# An antibody against a DUF2442 protein

How can an antibody cover a surface where charged and oily side chains sit side by side? Burying a charge costs hydration unless a partner replaces the water, while hydrophobic patches call for a close fit. A site on the DUF2442 domain-containing protein from Thalassospira poses this problem. All structures and binding outcomes here come from computation, not measurement.

Target sequence: MTGAAMKRLAGINATSKPFTLSLLWDSGFEQQVDLSGLIALSRHFAVFADDPDAFAKVGVINWGHGIAWENGLDYSVENLAPIADEQADVDGWRCQ

Starting antibody Fv: VH: QVQLQQSGAELVKPGASVKLSCKASGYTFTSDDMHWVKQRPGQGLEWIGEIDYRYGDTNYNQIFEGKATLTVDKSSTTAYLQLSSLTSEDSAVYYCARENQASGRFDYWGQGTSVTVSS VL: DIVMTQSPSSLTVTAGEKVTMTCKSSQSLLHKFNNNNPLTWYQQIPGQPPKLLIYWAKHRYSGVPDRFTGSGSGTDFTLTISSVQAEDLAVYYCQNYNPNTNTFGVGTKLELK

Here is the predicted structure of the unmutated complex.
Amino acid sequence: MTGAAMKRLAGINATSKPFTLSLLWDSGFEQQVDLSGLIALSRHFAVFADDPDAFAKVGVINWGHGIAWENGLDYSVENLAPIADEQADVDGWRCQ
Amino acid sequence: QVQLQQSGAELVKPGASVKLSCKASGYTFTSDDMHWVKQRPGQGLEWIGEIDYRYGDTNYNQIFEGKATLTVDKSSTTAYLQLSSLTSEDSAVYYCARENQASGRFDYWGQGTSVTVSS
Amino acid sequence: DIVMTQSPSSLTVTAGEKVTMTCKSSQSLLHKFNNNNPLTWYQQIPGQPPKLLIYWAKHRYSGVPDRFTGSGSGTDFTLTISSVQAEDLAVYYCQNYNPNTNTFGVGTKLELK
């Protein structure tokens, strides 16, 4: 059920790996996403670089269409899902 | 399909201003930064700046501060580059480019707009 | 600020040859949290806008032929074309991006014989 145009999150949890989240979709499908690239390159999300505990405090908003952190930053599922799908699709990322 | 359609070539006089447009389609306009890049004839690429629609802020290359102004119109999904006080040094092709998901990669580019400043 | 130095400025080669070009940054690009380098390669065919080839130093963008390989880390980066084709004649730019700056190299021009 990945890649659907209007997926909804049922849940989100931090993982033991920094800046990585476990996504639970409404379908029941579970998927991980590594947002360390977003932290590295975004002018706005860079605030989490030295505060992974704050990054871990994330919740689902907008009836499953987005996620948000306590500092007021948010991120839409429309942007989040393609990152997760790209990471799953590129198991051969380094030609493996 | 993602498409960035830029406005047509401009022939302008020194001292004037010009406003270039870049209309985006085929993706959610509010989720990615739009960048502008200058290329003088036979020269390399020079970053002008970026605009972040979501948080309402801009970031300019220092050498373009005072020269370039970036704006957006969300309702028409159009980004704009305004260049002021034109000189012959401003004669170039100007590209808009989409930054994919704050990843530092420009995955889609407009076709470019040629600006020629002549007396 | 970071300076990106590309070499050589131009290359003339025969179709089918292996080509190597370099990009050096004045400071390490290695990101401490994910061990990736935000170093991007673009191809610009004359008269066309640049096209994305390689991102994060080594990852091919969708649709890029596997004859293009990016490598390197820290300050020294390489783009390799294993067997040059006629359509590969272009200028190749490296780019470093970070939250505050965006810097292109001056380019390496690839010409056929």

Numbering is sequential along each chain. Antibody residues are marked heavy or light, and all others belong to the target. Each variant is made from, and compared with, the working design, meaning the best so far.

## Heavy CDR2 and the light framework

Heavy Tyr55 packs on His44 and Leu73, while light Tyr55 hydrogen-bonds to Glu86 and lies against Trp93. With heavy Y55F and light Y55G, would the modelled complex be more or less stable?

Less stable, and no reliable pose emerges. Losing the light chain's ring and hydroxyl seems the greater disruption, but the two mutations cannot be separated.

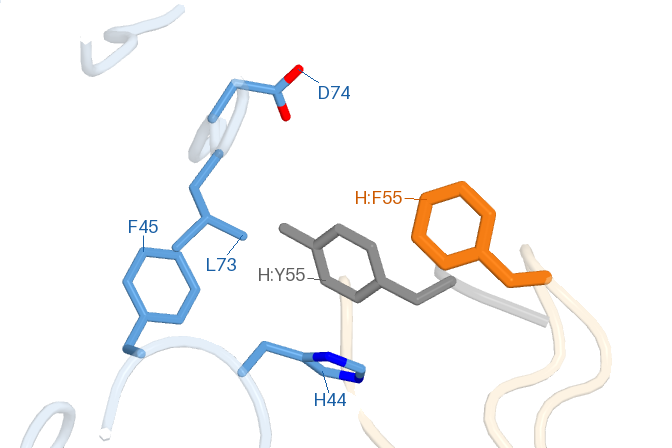
Heavy Y55F on the earlier pose near His44 and Leu73, with the old side chain gray, the new one orange and target residues blue. The close-ups each come from a single predicted structure, whose polar contacts are dashed; the discussion ignores those that don't recur across predictions.

Heavy Asp52 touches and hydrogen-bonds to His44. Does heavy D52E enhance predicted binding?

No, it reduces it, leaving the docking uncertain. The charge is unchanged, so the extra methylene probably makes the side chain too long for this spot.

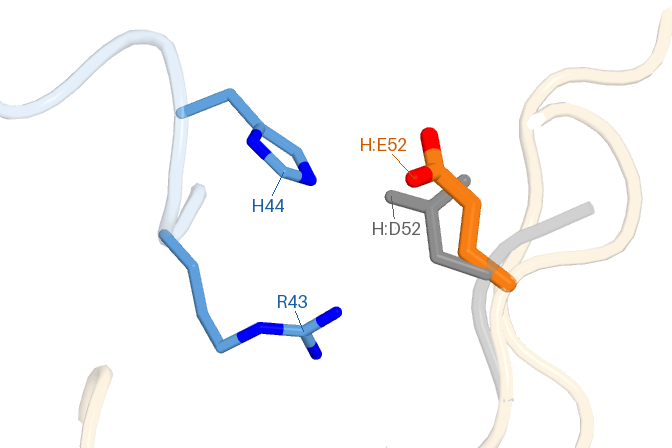
Heavy D52E on the earlier pose, beside Arg43 and His44.

Heavy Asn59 rests on Arg43, and heavy Ser103 grazes Leu41. Can you determine whether predicted binding rises after heavy N59D and S103I?

It stays about flat. The pose shifts, heavy Asp59 finds no lasting partner, and heavy Ile103 only brushes Glu86. Arg43 already has several acidic partners in the working design, so another may add little.

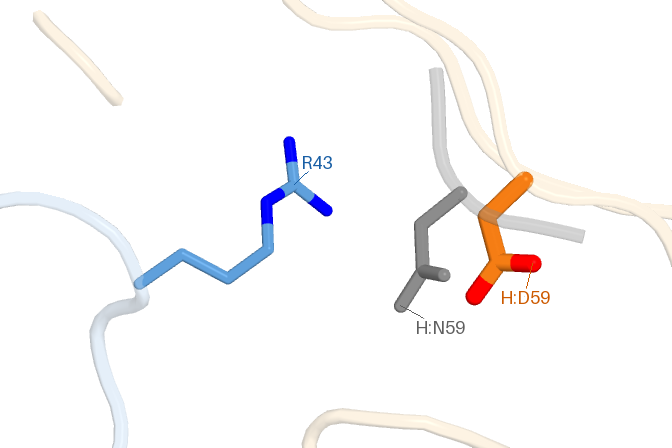
Heavy N59D beside Arg43.

Heavy Arg54 forms a salt bridge with Asp74, and light Tyr55 meets Glu86 and Trp93. How do heavy R54G and light Y55T affect modelled recognition?

Recognition suffers, with no dependable pose. Glycine cannot keep the salt bridge, and threonine lacks tyrosine's reach, so either could be responsible.

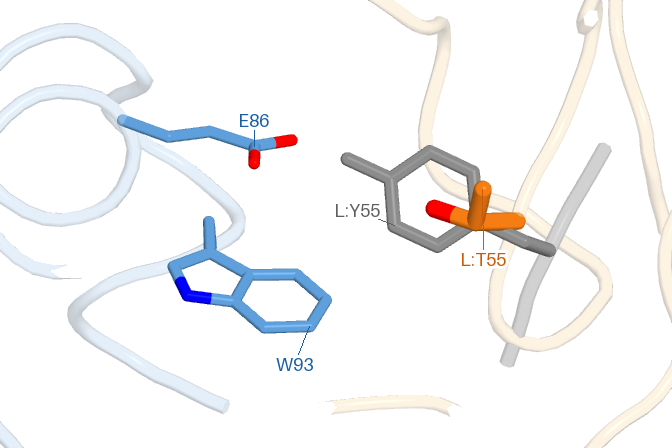
Light Y55T near Glu86 and Trp93.

Heavy Tyr55 covers His44 and Leu73, and heavy Arg105 pairs with Glu86. Would heavy Y55L and R105A make the predicted complex more or less stable?

About equally stable. Heavy Leu55 keeps only His44, and heavy Ala105 has no steady contact. The pose shifts to gain contacts with Phe45, Tyr75 and Asn79, which may offset the losses.

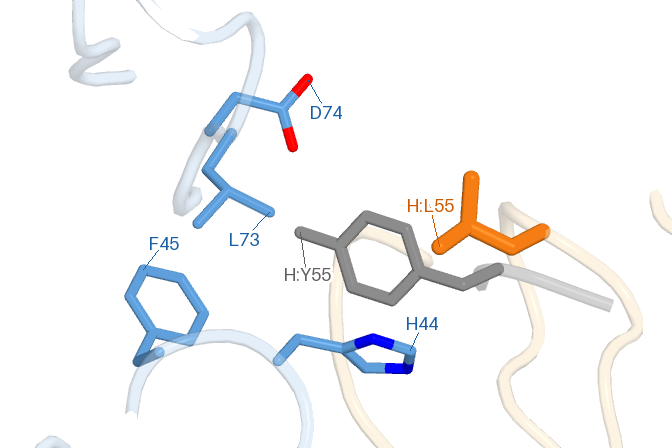
Heavy Y55L among His44, Phe45, Leu73 and Asp74.

## The CDR3 loops and their neighbours

Light His59 packs on Trp93 and hydrogen-bonds to its backbone, while light Pro99 touches Leu41 and Arg43. Do light H59E and P99N enhance predicted binding?

No, they reduce it, and the antibody cannot be placed confidently. Both exchange a ring for a flexible polar group, possibly costing packing at either site.

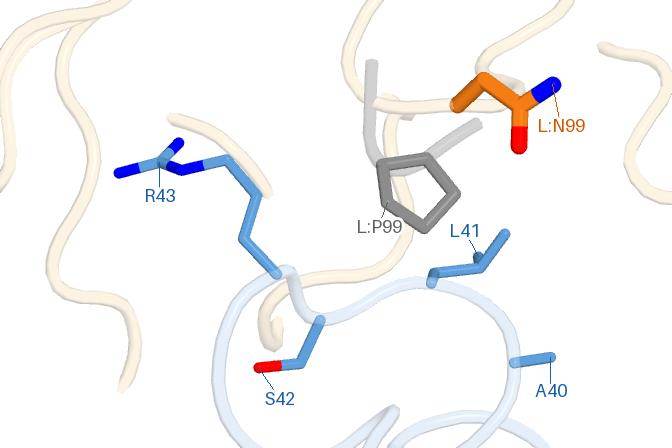
Light P99N on the earlier pose, near Ala40, Leu41, Ser42 and Arg43.

Heavy Ala102 sits against Ser42. Does computed binding rise after heavy A102P?

No, it falls, and no trustworthy pose remains. Proline adds bulk and restricts the backbone, and either may disturb this close-fitting loop.

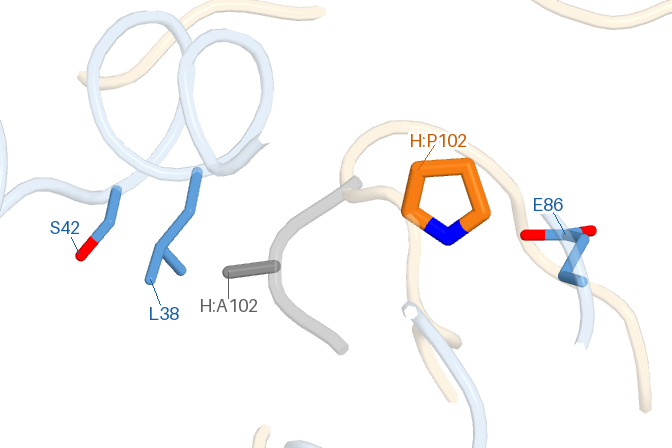
Heavy A102P on the earlier pose, near Leu38, Ser42 and Glu86.

Heavy Asp52 hydrogen-bonds to His44, and heavy Arg105 bridges to Glu86. What do heavy D52P and R105G do to modelled recognition?

It looks essentially the same. Heavy Pro52 still packs on His44, heavy Gly105 has no stable contact, and light Phe33 gains Ser36 and Ile39. Given the glutamate result, compactness may matter more than charge at heavy position 52.

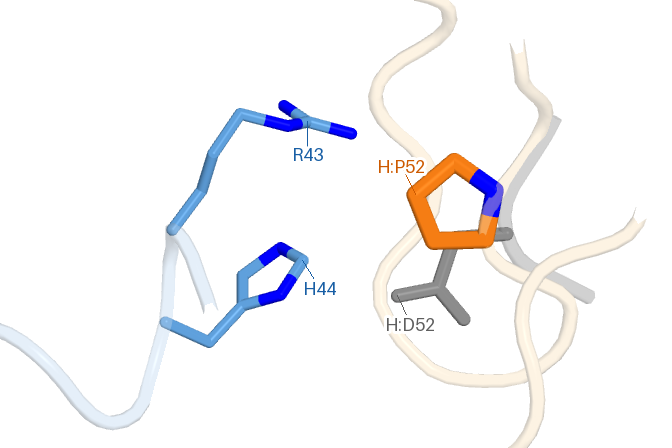
Heavy D52P beside Arg43 and His44.

Heavy Ala102 touches Ser42, and light Pro99 lies on Leu41 and Arg43. With heavy A102V and light P99E, would the modelled complex be more or less stable?

Less stable, without a convincing pose. Valine may crowd the loop, or glutamate may bring an unwelcome charge near backbone carbonyls. The pair does not reveal which.

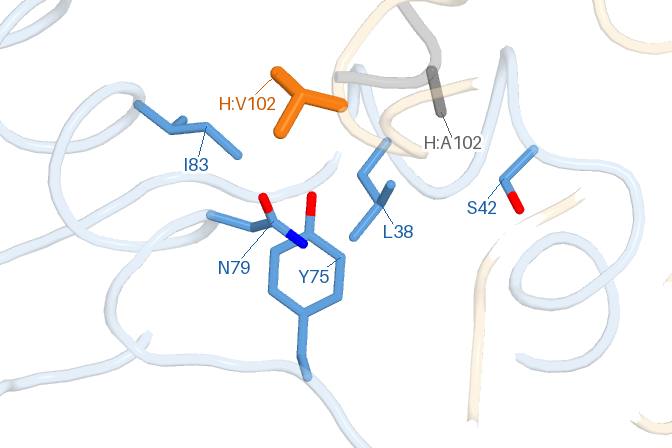
Heavy A102V among Leu38, Ser42, Tyr75, Asn79 and Ile83.

## Along the target's strand

Heavy Tyr55 packs on His44 and the strand residue Leu73. Does heavy Y55L alone enhance predicted binding?

No, it is roughly unaltered. The antibody adopts a different pose in which heavy Leu55 has no consistent contact, so this tie does not show that leucine does tyrosine's job.

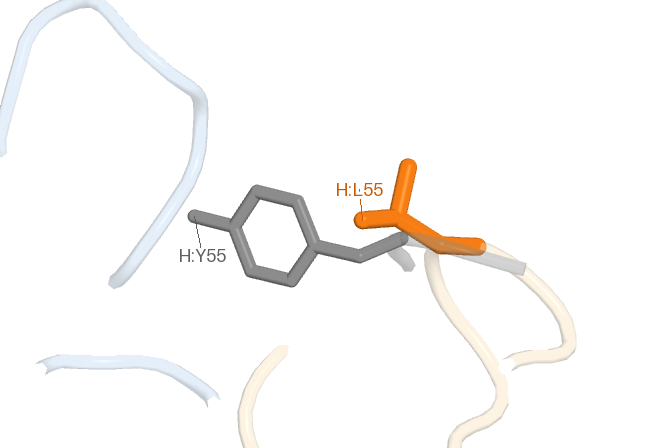
Heavy Y55L, with the old binder laid onto the new pose and no target residue near enough to draw.

Heavy Ser31 only skims Asn79. Can you tell whether predicted binding rises after heavy S31H?

Yes, it rises greatly, and this variant becomes the working design. Heavy His31 packs on Phe45 and Tyr75 and hydrogen-bonds to both the side chain and backbone of Asp74. Imidazole apparently supplies the reach, flat face and polar nitrogens that suit this mixed patch.

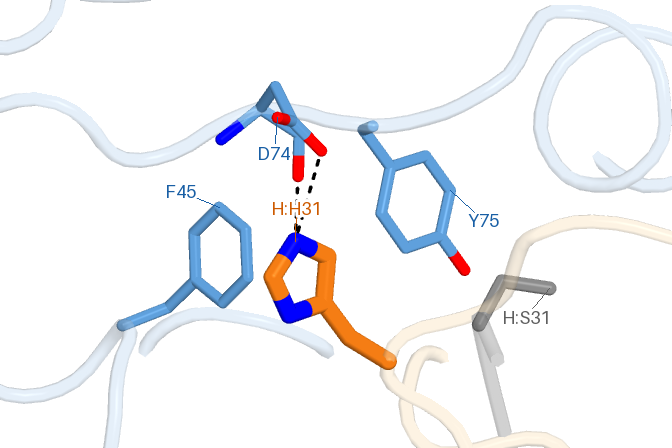
Heavy S31H near Phe45, Asp74 and Tyr75, with the old binder laid onto the new pose.

Heavy Thr28 hydrogen-bonds to Glu78 through the backbone, and light Tyr97 packs on Leu41. How do heavy T28S and light Y97H affect modelled recognition?

Recognition improves, and both mutations join the working design. Heavy Ser28 adds a side-chain hydrogen bond to Glu78, light His97 keeps Leu41, and heavy Thr30 now bonds to Ser76, although heavy His31 leaves Phe45. The added hydrogen bonds may explain the gain, but neither mutation is tested alone.

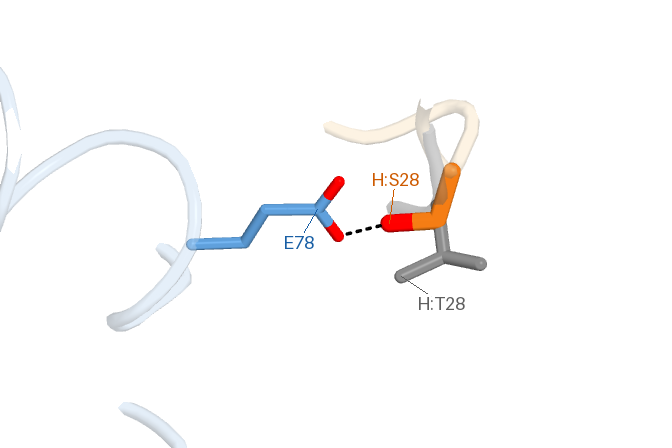
Heavy T28S beside Glu78.

## The light chain and the target's helices

Light Tyr55 now packs on and hydrogen-bonds to Glu86, while heavy Tyr55 rests on His44. Would heavy Y55V and light Y55K make the predicted complex more or less stable?

Much less stable. Light Lys55 forms a salt bridge with Glu86, but heavy Val55 loses its hold and the pose shifts. Heavy His31 leaves Tyr75, and the bonds from heavy Thr30 to Ser76 and heavy Asp57 to His44 disappear. One new ion pair seems a poor exchange for that network.

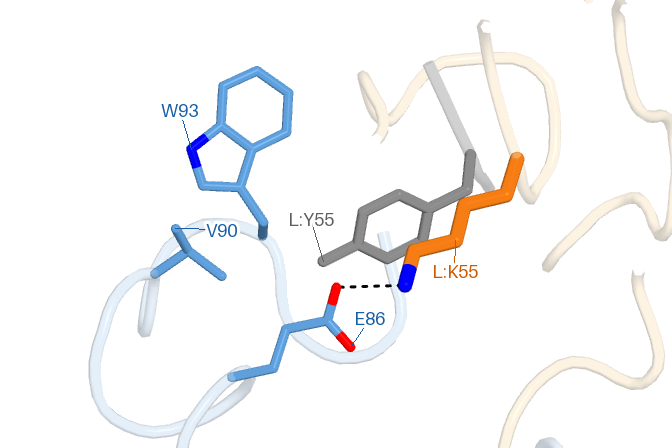
Light Y55K near Glu86, Val90 and Trp93.

Heavy His31 engages Asp74 and Tyr75, and light Asn34 hydrogen-bonds to Ser36. Do heavy H31S and light N34Y enhance predicted binding?

No, they reduce it sharply. Heavy Ser31 touches Tyr75 and bonds to Asn79 but loses Asp74. Light Tyr34 packs on Ser36 and Gly37 without the hydrogen bond. Histidine's earlier gain on its own makes its removal the likelier cause, though the tyrosine may contribute.

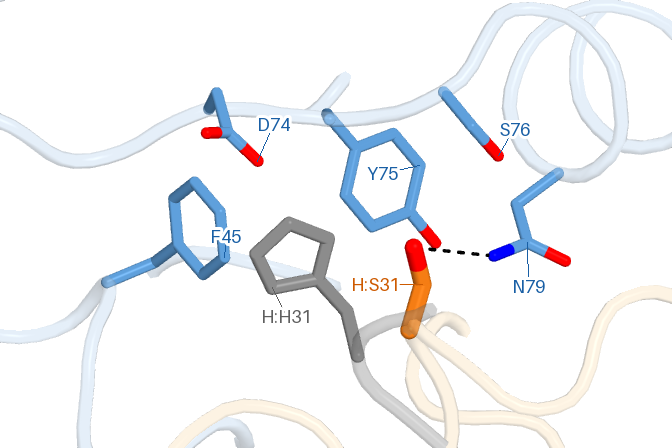
Heavy H31S among Phe45, Asp74, Tyr75, Ser76 and Asn79.

Light Phe33 packs on Phe19, Ser36, Ile39 and Ala40, and light Pro99 on Leu41 and Arg43. Does computed binding rise after light F33I and P99R?

Yes, it rises, and both are carried forward. Light Ile33 keeps those contacts and adds Ala49. Light Arg99 hydrogen-bonds to the backbones of Ile39 and Ala40 and packs on Ala40, Leu41, Ser42 and Ala46. Arginine plausibly reaches helix carbonyls that asparagine is too short to serve and glutamate would repel, though the credit belongs to the pair.

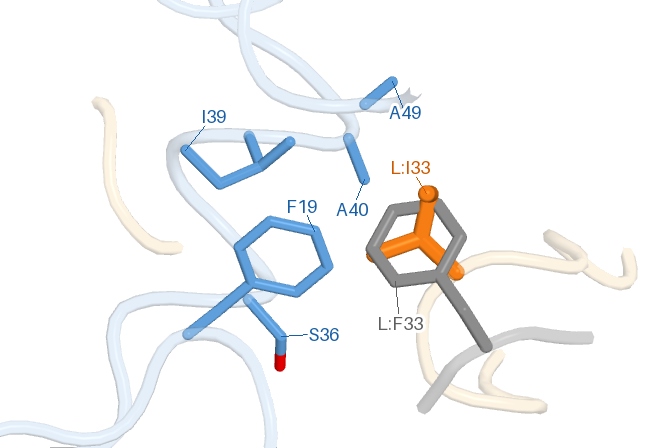
Light F33I among Phe19, Ser36, Ile39, Ala40 and Ala49.

## What this target wants

The best design carries heavy T28S and S31H with light F33I, Y97H and P99R. It has a confidently modelled interface and is predicted to bind far better than the starting antibody.

Final sequence: VH: QVQLQQSGAELVKPGASVKLSCKASGYSFTHDDMHWVKQRPGQGLEWIGEIDYRYGDTNYNQIFEGKATLTVDKSSTTAYLQLSSLTSEDSAVYYCARENQASGRFDYWGQGTSVTVSS VL: DIVMTQSPSSLTVTAGEKVTMTCKSSQSLLHKINNNNPLTWYQQIPGQPPKLLIYWAKHRYSGVPDRFTGSGSGTDFTLTISSVQAEDLAVYYCQNHNRNTNTFGVGTKLELK

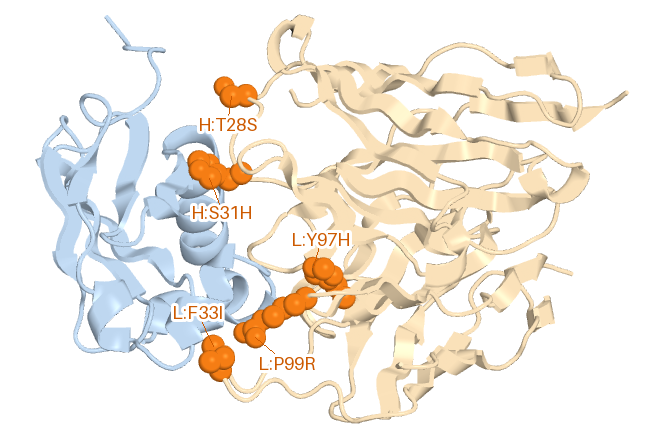
The final complex, with the target pale blue, the antibody pale orange and side chains that differ from the start as orange spheres.

The predictions most clearly favor histidine at heavy 31, packing and hydrogen-bonding along Asp74, Tyr75 and Ser76. Nearby, small hydroxyl side chains at heavy 28 and 30 serve Glu78 and Ser76. On evidence from paired mutations, they also favor a branched hydrophobe at light 33 near Phe19 and Ile39, a ring at light 97 on Leu41, and a long hydrogen-bond donor at light 99.

The modelled interface keeps heavy Glu50 and Asp57 on Arg43, heavy Arg54 on Asp74, heavy Tyr55 on His44 and Leu73, light Tyr55 on Glu86, and light His59 on Trp93. Heavy Arg105's salt bridge looks more dispensable.

The predictions discourage lengthening heavy Asp52, putting proline at heavy 102, where small alanine is the safer choice, and returning heavy 31 to serine. Replacing light Tyr55, or putting asparagine or glutamate at light 99, also fares poorly, though always alongside another mutation.